# Refining a minibinder against a bacterial oxidoreductase

The target is an NAD(P)-dependent oxidoreductase from *Limosilactobacillus fermentum*, or possibly one domain of it. The site comprises strands available for backbone pairing, hydrophobic helix faces and several neighbouring loops.

Target sequence: MTVLEQDALTLSKDELANFDVVVNAFSTSPAEADNHQKLAEHLVHRLGGDQRLLVILGAGSLLDGADDHLVVDDIKKTPGADAWIAIPEGQKKELDYLRTVSGIDWVGISPSYTFKPGPASDQMLVGNDHLLRNDAGESYTTAGTMAKAMVAEILHPAHHRECFTVANS

The binder has 71 residues and meets this site with two strands, two helices and their connecting loops.

Starting binder sequence: MKILIISLDPDGFLDEKNSLDNVYFIPFDPSKSVEKLKEFFKSKKVDNEEFKANYSFSIELLKFLKEKLKQ

The two are predicted to dock like this:
């Protein structure tokens, strides 16, 4: 494995052409949250139709409840959210942008409500655009579950130009 | 298959000791983003599980890639 010492926002089309799959697990501070969309635009403008782009998104872009409200609206109600809400809002803008893209085989993977460290679930829950809950009513995704879902999608493409979500059982 | 991963690597975990053929890694803005994220959450005195999950995601991703690609 090679670590490339380069800013992702400076990758050229010719440099990107070396890869079959690009995994965008980009994350920012709240002050720099607009960079979620900026990096997505940069990659989309430089990737070709024979390449895949997989993007980690956030639970704020998922729908919940009988009224199909955005989860980011629930997040805004939590104490202290003002300090970091720009991150899920930036990820929402990133997803809105990706949904306009038709020339690149992109796939978004969202964690559930809480994204936390931990091993992969033995039996992960899989959904589309709605927040998942396990039998105990919990909504969370461990880093292991997210990584397992990502590798499965890389090796066995099941989604195209859409977002899906996973959670621990 | 050649895979480029753009992710956090604040501890330098993704070095030659953790190599996997045809997997390439670019830490996004490693001099700014990681330190700014650490400083932001430290200044708020809040333990952010999502930030910690992004730390561990690269480790878990390489673990599963090694399992599935080595056969």
């Amino acid at each position: 494995m090679t670590v490339l010492e380069q800013d992702a926002l400076t990758l050229s089309k010719d440099e990107l052409a070396n890869f079959d799959v690009v995994v965008n697990a980009f994350s920012t501070s709240p002050a720099e949250a607009d960079n979620h969309q900026k990096l997505a635009e940069h990659l989309v403008h430089r990737l070709g139709g024979d390449q895949r782009l997989l993007v980690i998104l956030g639970a704020g872009s998922l729908l919940d409840g009988a009224d199909d409200h955005l989860v980011v609206d629930d997040i805004k109600k939590t104490p202290g959210a003002d300090a970091w809400i720009a991150i899920p809002e930036g990820q929402k803008k990133e997803l809105d942008y990706l949904r306009t893209v038709s020339g690149i085989d992109w796939v978004g993977i969202s964690p559930s409500y809480t994204f936390k460290p931990g091993p992969a679930s033995d039996q992960m829950l899989v959904g589309n655009d709605h927040l998942l809950r396990n039998d105990a009513g919990e909504s969370y995704t461990t880093a292991g579950t997210m990584a397992k879902a990502m590798v499965a999608e890389i090796l066995h493409p099941a989604h195209h130009r859409e977002c899906f979500t996973v959670a621990n059982s | 298959m050649k895979i480029l991963i753009i992710s956090l690597d604040p501890d330098g975990f993704l070095d030659e000791k953790n190599s996997l053929d045809n997997v390439y890694f670019i830490p996004f803005d490693p001099s700014k983003s990681v330190e700014k994220l650490k400083e932001f959450f430290k200044s708020k005195k809040v333990d952010n599980e999502e930030f910690k999950a992004n730390y561990s995601f690269s480790i878990e991703l390489l673990k599963f890639l090694k399992e599935k690609l080595k056969q």

All structures and binding effects described here are computed predictions, and none has been measured. Each round makes substitutions in the parent, the best design so far. Residues belong to the binder unless identified as the target's.

## The paired strands and the second helix

Round 1 makes Asn18→Tyr/Val23→Leu/Leu61→Ile, which scores level with the parent and is not kept. In the second helix, Ile61 preserves leucine's contact with target Met150 and adds target Val151. In the second strand, Leu23 loses valine's contact with target Met1, while loop position 18 has no steady partner with either side chain. Small gains and losses may cancel.

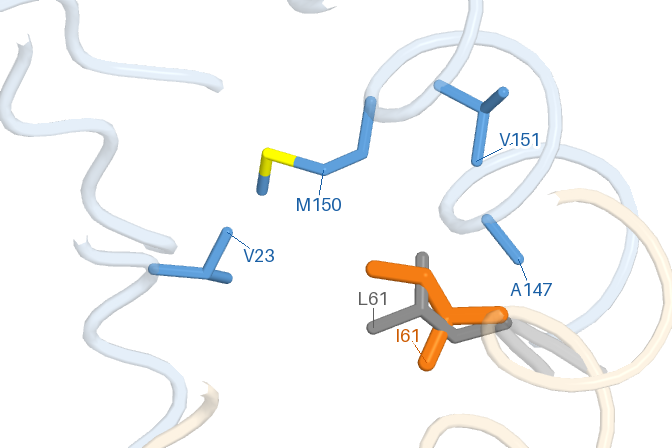
Leu61→Ile beside target Met150 and Val151, with the old side chain gray, the new one orange and target residues blue. Dashes in these pictures mark polar contacts in a single prediction; the text goes by what most predictions agree on, which may be fewer bonds.

Round 2, Phe25→Arg/Ala53→Met/Phe57→Met, is predicted to be damaging, so the parent stays. Phe57 projects from the second helix into a hydrophobic patch formed by target Ala25, Ile56, Met146, Ala147 and Met150. Of these, Met57 retains only the methionines, though it also reaches target Ala143. Met53 adds target Pro117, and Arg25 shifts from target Val3 to Met1 while keeping its backbone pairing. A flexible chain may fill the patch less well than a broad ring, but that effect is not isolated.

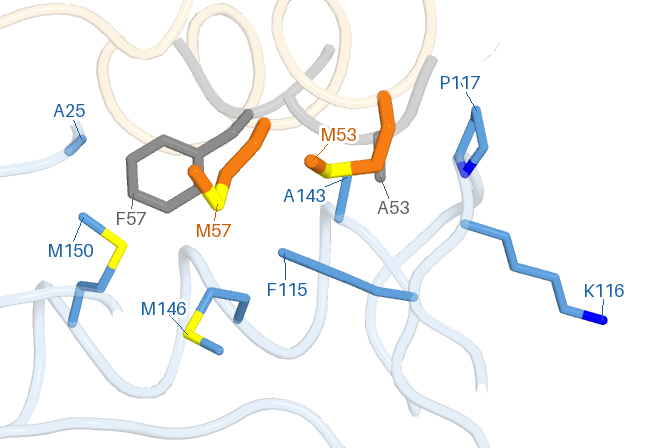
Phe57→Met and Ala53→Met with target Ala25, Phe115, Pro117, Met146 and Met150.

Round 3 introduces Leu4→Trp/Ile5→Tyr/Phe40→Tyr, scores below the parent and is discarded. The first strand still pairs with target Val21 and Val23, but Trp4 extends beyond leucine's partners, target Phe19 and Val22, to target Leu4, Leu11, Glu15 and Leu16. Tyr5 adds target Ala25. In the first helix, Tyr40 leaves target Trp84 and hydrogen-bonds to the backbone of target Ala83. Meanwhile Glu50 loses target Phe115, suggesting that the added bulk alters how the binder sits.

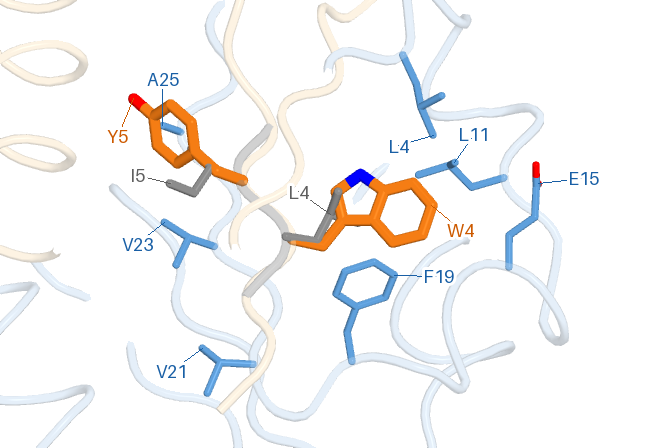
Leu4→Trp and Ile5→Tyr with target Leu11, Phe19, Val21, Val23 and Ala25.

In round 4, Glu49→Arg/Leu65→Lys gives a predicted loss and is dropped. These positions lie toward opposite ends of the second helix. Glu49 rests against target Lys116 and Pro117, which arginine only grazes, possibly because it shares the lysine's positive charge. Lys65 gives up leucine's contact with target Val151, a nonpolar partner poorly suited to a charged group. Either change could be responsible.

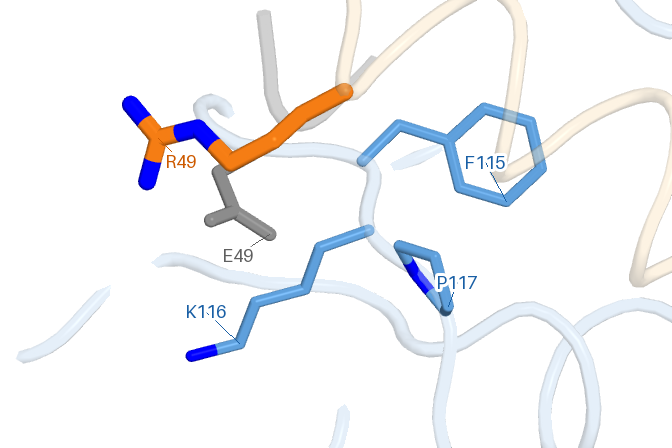
Glu49→Arg near target Phe115, Lys116 and Pro117.

Round 5, Phe25→Met/Leu61→Phe, is predicted to be tolerated but does not replace the parent. Phe61 reaches beyond target Met150 to target Val151 and Ile154. Met25 exchanges target Val3 for target Met1 and adds backbone pairing with target Thr2. Together with round 1, this suggests that position 61 accepts several hydrophobic shapes without much reward for extra contact.

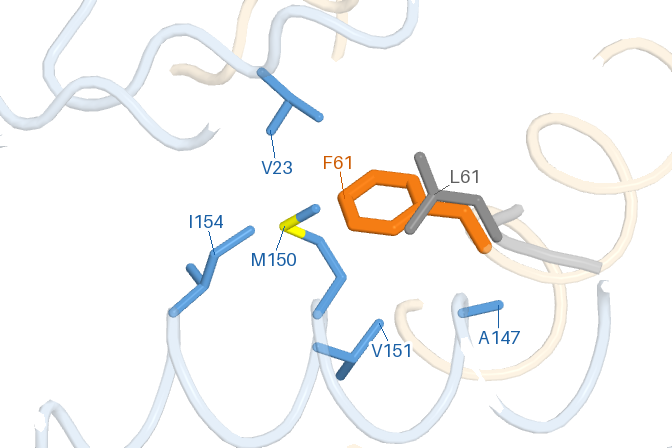
Leu61→Phe beside target Met150, Val151 and Ile154.

Round 6 makes Ser7→Ala/Val46→Ile/Glu60→Asp, which scores above the parent and takes its place. Val46 has no steady partner, whereas the longer Ile46 reaches from its loop to target Trp84. Glu60 lies against target Ala143 and Gly144, and the shorter Asp60 hydrogen-bonds to that glycine's backbone. Position 7 only brushes target Ala25 before and after. Both the hydrophobic contact and the hydrogen bond are plausible contributors.

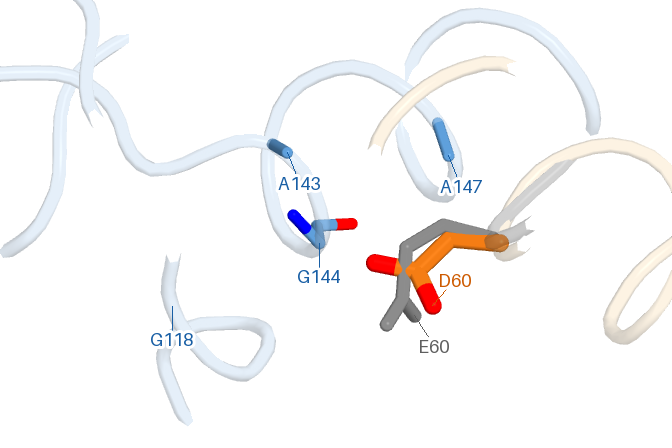
Glu60→Asp near target Ala143, Gly144 and Ala147.

Round 7 tests Leu4→Val alone and is predicted to be neutral, so leucine stays. Valine keeps the contacts with target Phe19 and Val22 and the same backbone pairing. A smaller branched side chain, well suited to a strand, appears sufficient here.

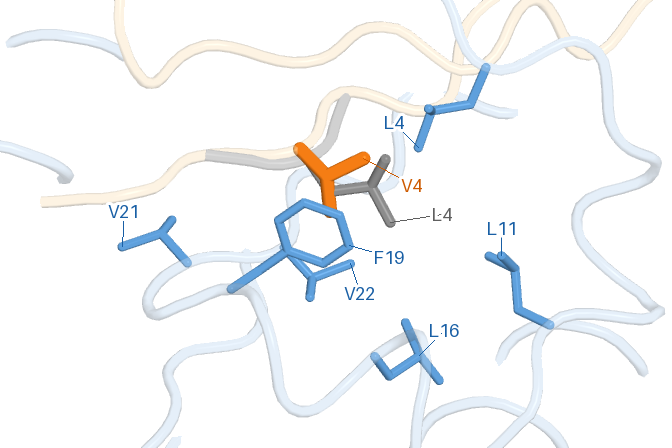
Leu4→Val with target Phe19, Val21 and Val22.

In round 8, Glu16→Lys/Glu49→Thr/Phe64→Leu scores about the same as the parent and is set aside. Leu64 retains target Ala147, Lys148 and Val151 but loses the ring's reach to target Ala120 and Gly144. Thr49 keeps target Lys116 without target Pro117, and Lys16 loses a faint association with the target's N-terminus. New contacts from Phe28 to target Ala8, Leu9 and Leu39 may compensate.

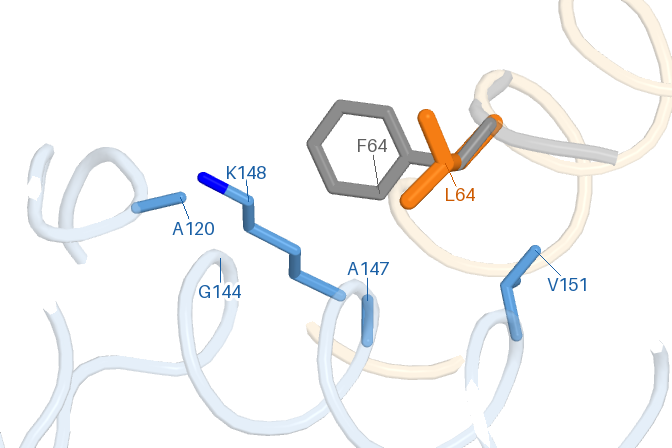
Phe64→Leu among target Gly144, Ala147, Lys148 and Val151.

## The strands and their flanking loops

Round 9, Leu14→His, brings a predicted gain and is carried forward. Both side chains make only glancing contact with target Val3 from the loop between the binder's strands. The substitution stands alone and so earns the credit, but the contacts do not explain why.

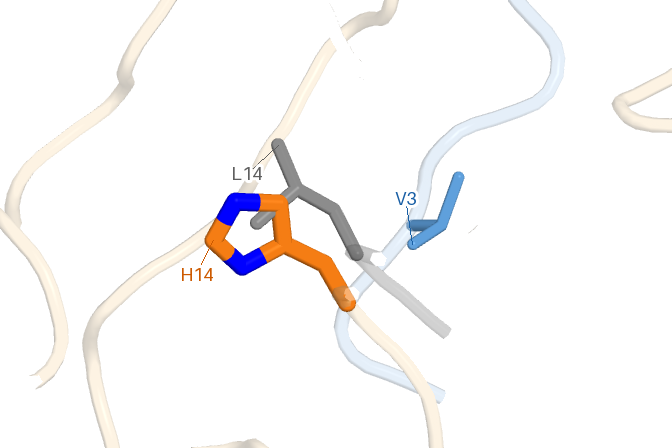
Leu14→His near target Val3.

Round 10 makes Leu8→Tyr/Ser56→Leu, with no clear predicted gain or loss, and the parent is retained. Neither residue at loop position 8 engages the target steadily. Leu56 turns serine's marginal approach to target Pro117 into a firmer contact, apparently to little effect.

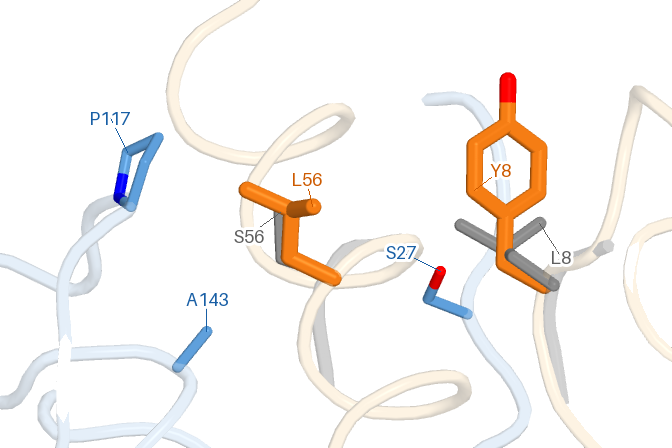
Ser56→Leu and Leu8→Tyr with target Ser27, Pro117 and Ala143.

Round 11, Ile26→Gln/Ser31→Lys, scores below the parent and is not kept. Ile26, in the second strand, nestles among target Leu4, Ala8 and Leu11. Glutamine gains a hydrogen bond to the backbone of target Gln6 but loses target Leu4, and nearby Ile5 and Ile6 also shed contacts. Position 31 has no steady partner either way. The likelier cause is a polar amide entering a hydrophobic cluster, where one hydrogen bond may not repay the cost of leaving water.

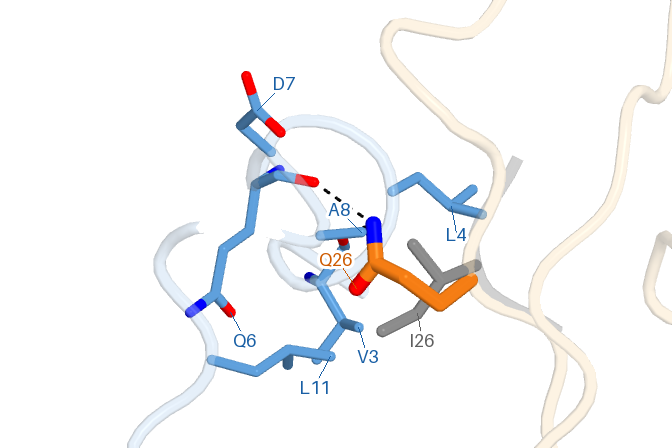
Ile26→Gln among target Leu4, Gln6, Ala8 and Leu11.

In round 12, Leu4→Trp/Leu8→Gln produces a large predicted loss and is discarded. Trp4 again reaches target Leu4, Leu11 and Leu16, this time losing target Val22. Gln8, unlike leucine, contacts target Phe26 and Ser27 and hydrogen-bonds to the latter's backbone. Tryptophan is common to this round and round 3, which suggests crowding beside the paired strand, although it is never tested alone.

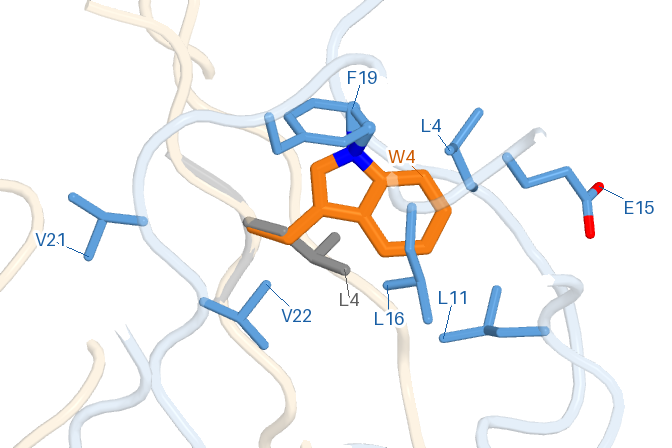
Leu4→Trp with target Leu4, Leu11, Leu16, Phe19 and Val22.

Round 13 combines Leu4→Met/Glu49→Arg/Asp60→Tyr/Leu65→Phe and scores far below the parent, which stays. Met4 adds target Leu11 and Leu16, as tryptophan does, and Arg49 again loosens the contact with target Pro117. Asp60 is only lightly engaged in this parent, while Tyr60 spreads over target Gly118, Pro119, Ala143 and Gly144. Phe65 adds target Ile154 to target Val151. Earlier rounds cast suspicion on positions 4 and 49, but the new rings could also contribute. More contact need not mean a better fit.

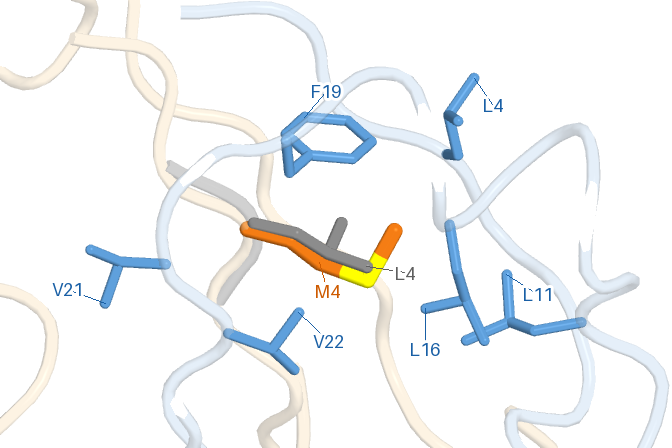
Leu4→Met with target Leu11, Leu16, Phe19 and Val22.

## The target's Phe26–Ala31 loop and N-terminus

Round 14, Phe13→Leu/Leu20→Ile/Asp29→Pro/Asn54→Tyr, is predicted to be advantageous and becomes the parent. All four positions start with little or no target contact. Where Asn54 merely skims target Ser27 and Phe115, tyrosine lies against both and also meets target Ala25, Phe26 and Ile56. Pro29 joins it at target Phe26. Leu13 contacts target Met1 and Val3, and Ile20 forms a backbone hydrogen bond with target Met1. The ring may fill unused space while the loop secures the target's N-terminus, but their contributions cannot be separated.

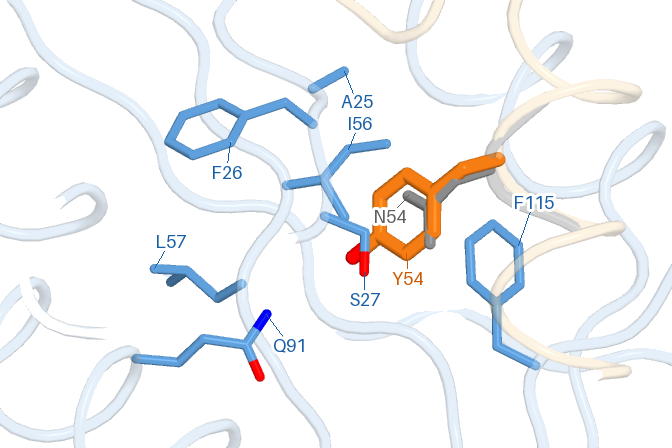
Asn54→Tyr among target Ala25, Phe26, Ser27, Ile56 and Phe115.

Round 15 makes Phe40→Glu/Glu49→Thr, scores above the parent and is adopted. Phe40 lies against target Pro30, Ala83 and Trp84. Glutamate instead hydrogen-bonds to target Ser29 and the backbone of target Ala31, while Phe41 and Ile46 take up contact with target Pro30. Thr49 keeps only target Lys116, as in the neutral round 8. That comparison points tentatively to Glu40, whose carboxylate suits the loop's hydrogen-bond donors while its neighbours cover the proline.

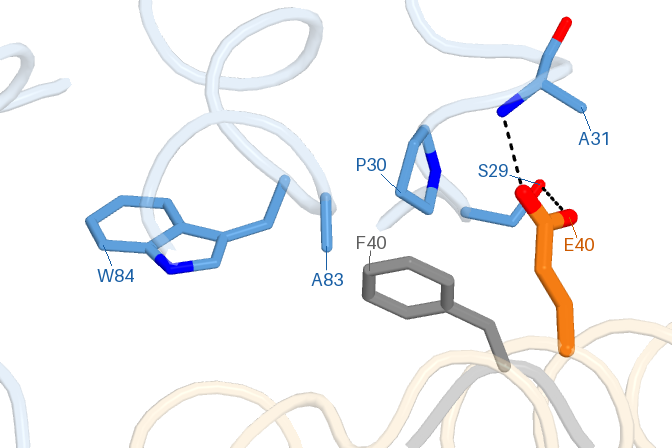
Phe40→Glu beside target Ser29, Pro30, Ala31 and Trp84.

Round 16 tests Val23→His, which is predicted to be strongly damaging and is dropped. Histidine retains valine's contact with target Met1 and its backbone pairing with target Thr2. Around it, however, Leu13 loses target Met1 and Val3, and Ile20 no longer rests against target Met1, although His14 and Phe25 gain contacts there. The larger, more polar ring probably disturbs the cluster around the target's N-terminus.

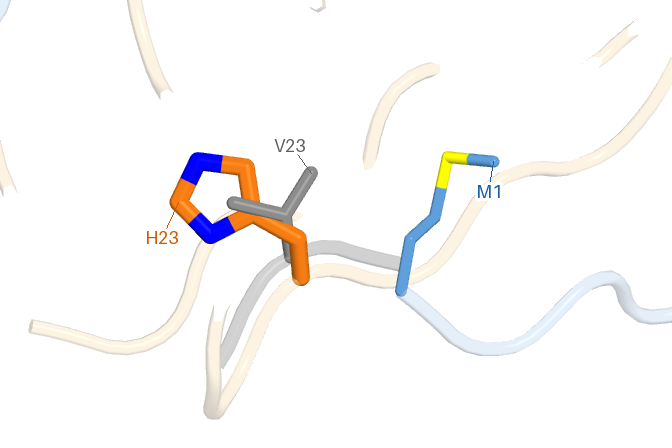
Val23→His beside target Met1.

## The whole interface

The best design comes from round 15 and scores far above the start, with a confidently predicted interface. It carries Ser7→Ala/Phe13→Leu/Leu14→His/Leu20→Ile/Asp29→Pro/Phe40→Glu/Val46→Ile/Glu49→Thr/Asn54→Tyr/Glu60→Asp.

Final binder sequence: MKILIIALDPDGLHDEKNSIDNVYFIPFPPSKSVEKLKEEFKSKKIDNTEFKAYYSFSIDLLKFLKEKLKQ

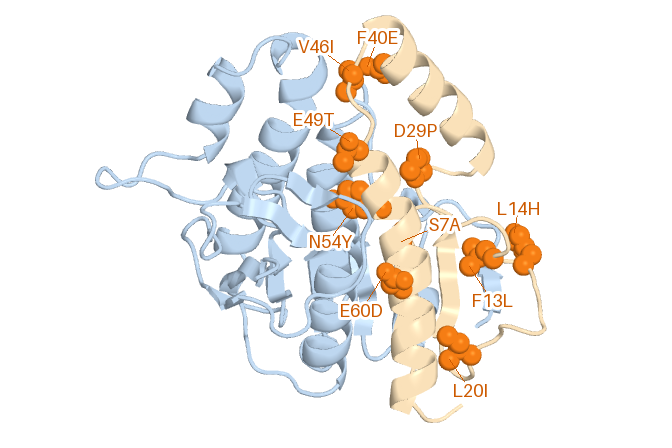
The final complex, with the target pale blue, the binder pale orange and side chains that differ from the start as orange spheres.

The predictions favor a binder that pairs its first strand with target Asp20 through Ala25 and its second with target Thr2 and Leu4. Compact hydrophobic side chains suit these strands: leucine or valine at 4, valine at 23 and isoleucine at 26. Leu13 and Ile20 help enclose the target's N-terminus, and histidine is preferred to leucine at 14 for reasons that remain unclear.

On the second helix, the favored design places aromatic rings at 54 and 57 against target Ala25 and Ile56, and aspartate at 60 beside target Gly144. Hydrophobic residues at 61, 64 and 65 follow the target's helix, with some freedom of shape at 61 and 64. Near target Ser29 and Pro30, the predictions favor a hydrogen-bond acceptor at 40, supported by hydrophobic residues at 41 and 46.

The clearest thing to avoid is histidine at 23. Tryptophan or methionine at 4 and arginine at 49 recur in predicted losses, though always alongside other substitutions. More tentatively, the predictions disfavor polar residues at 26 or 65 and removal of the ring at 57.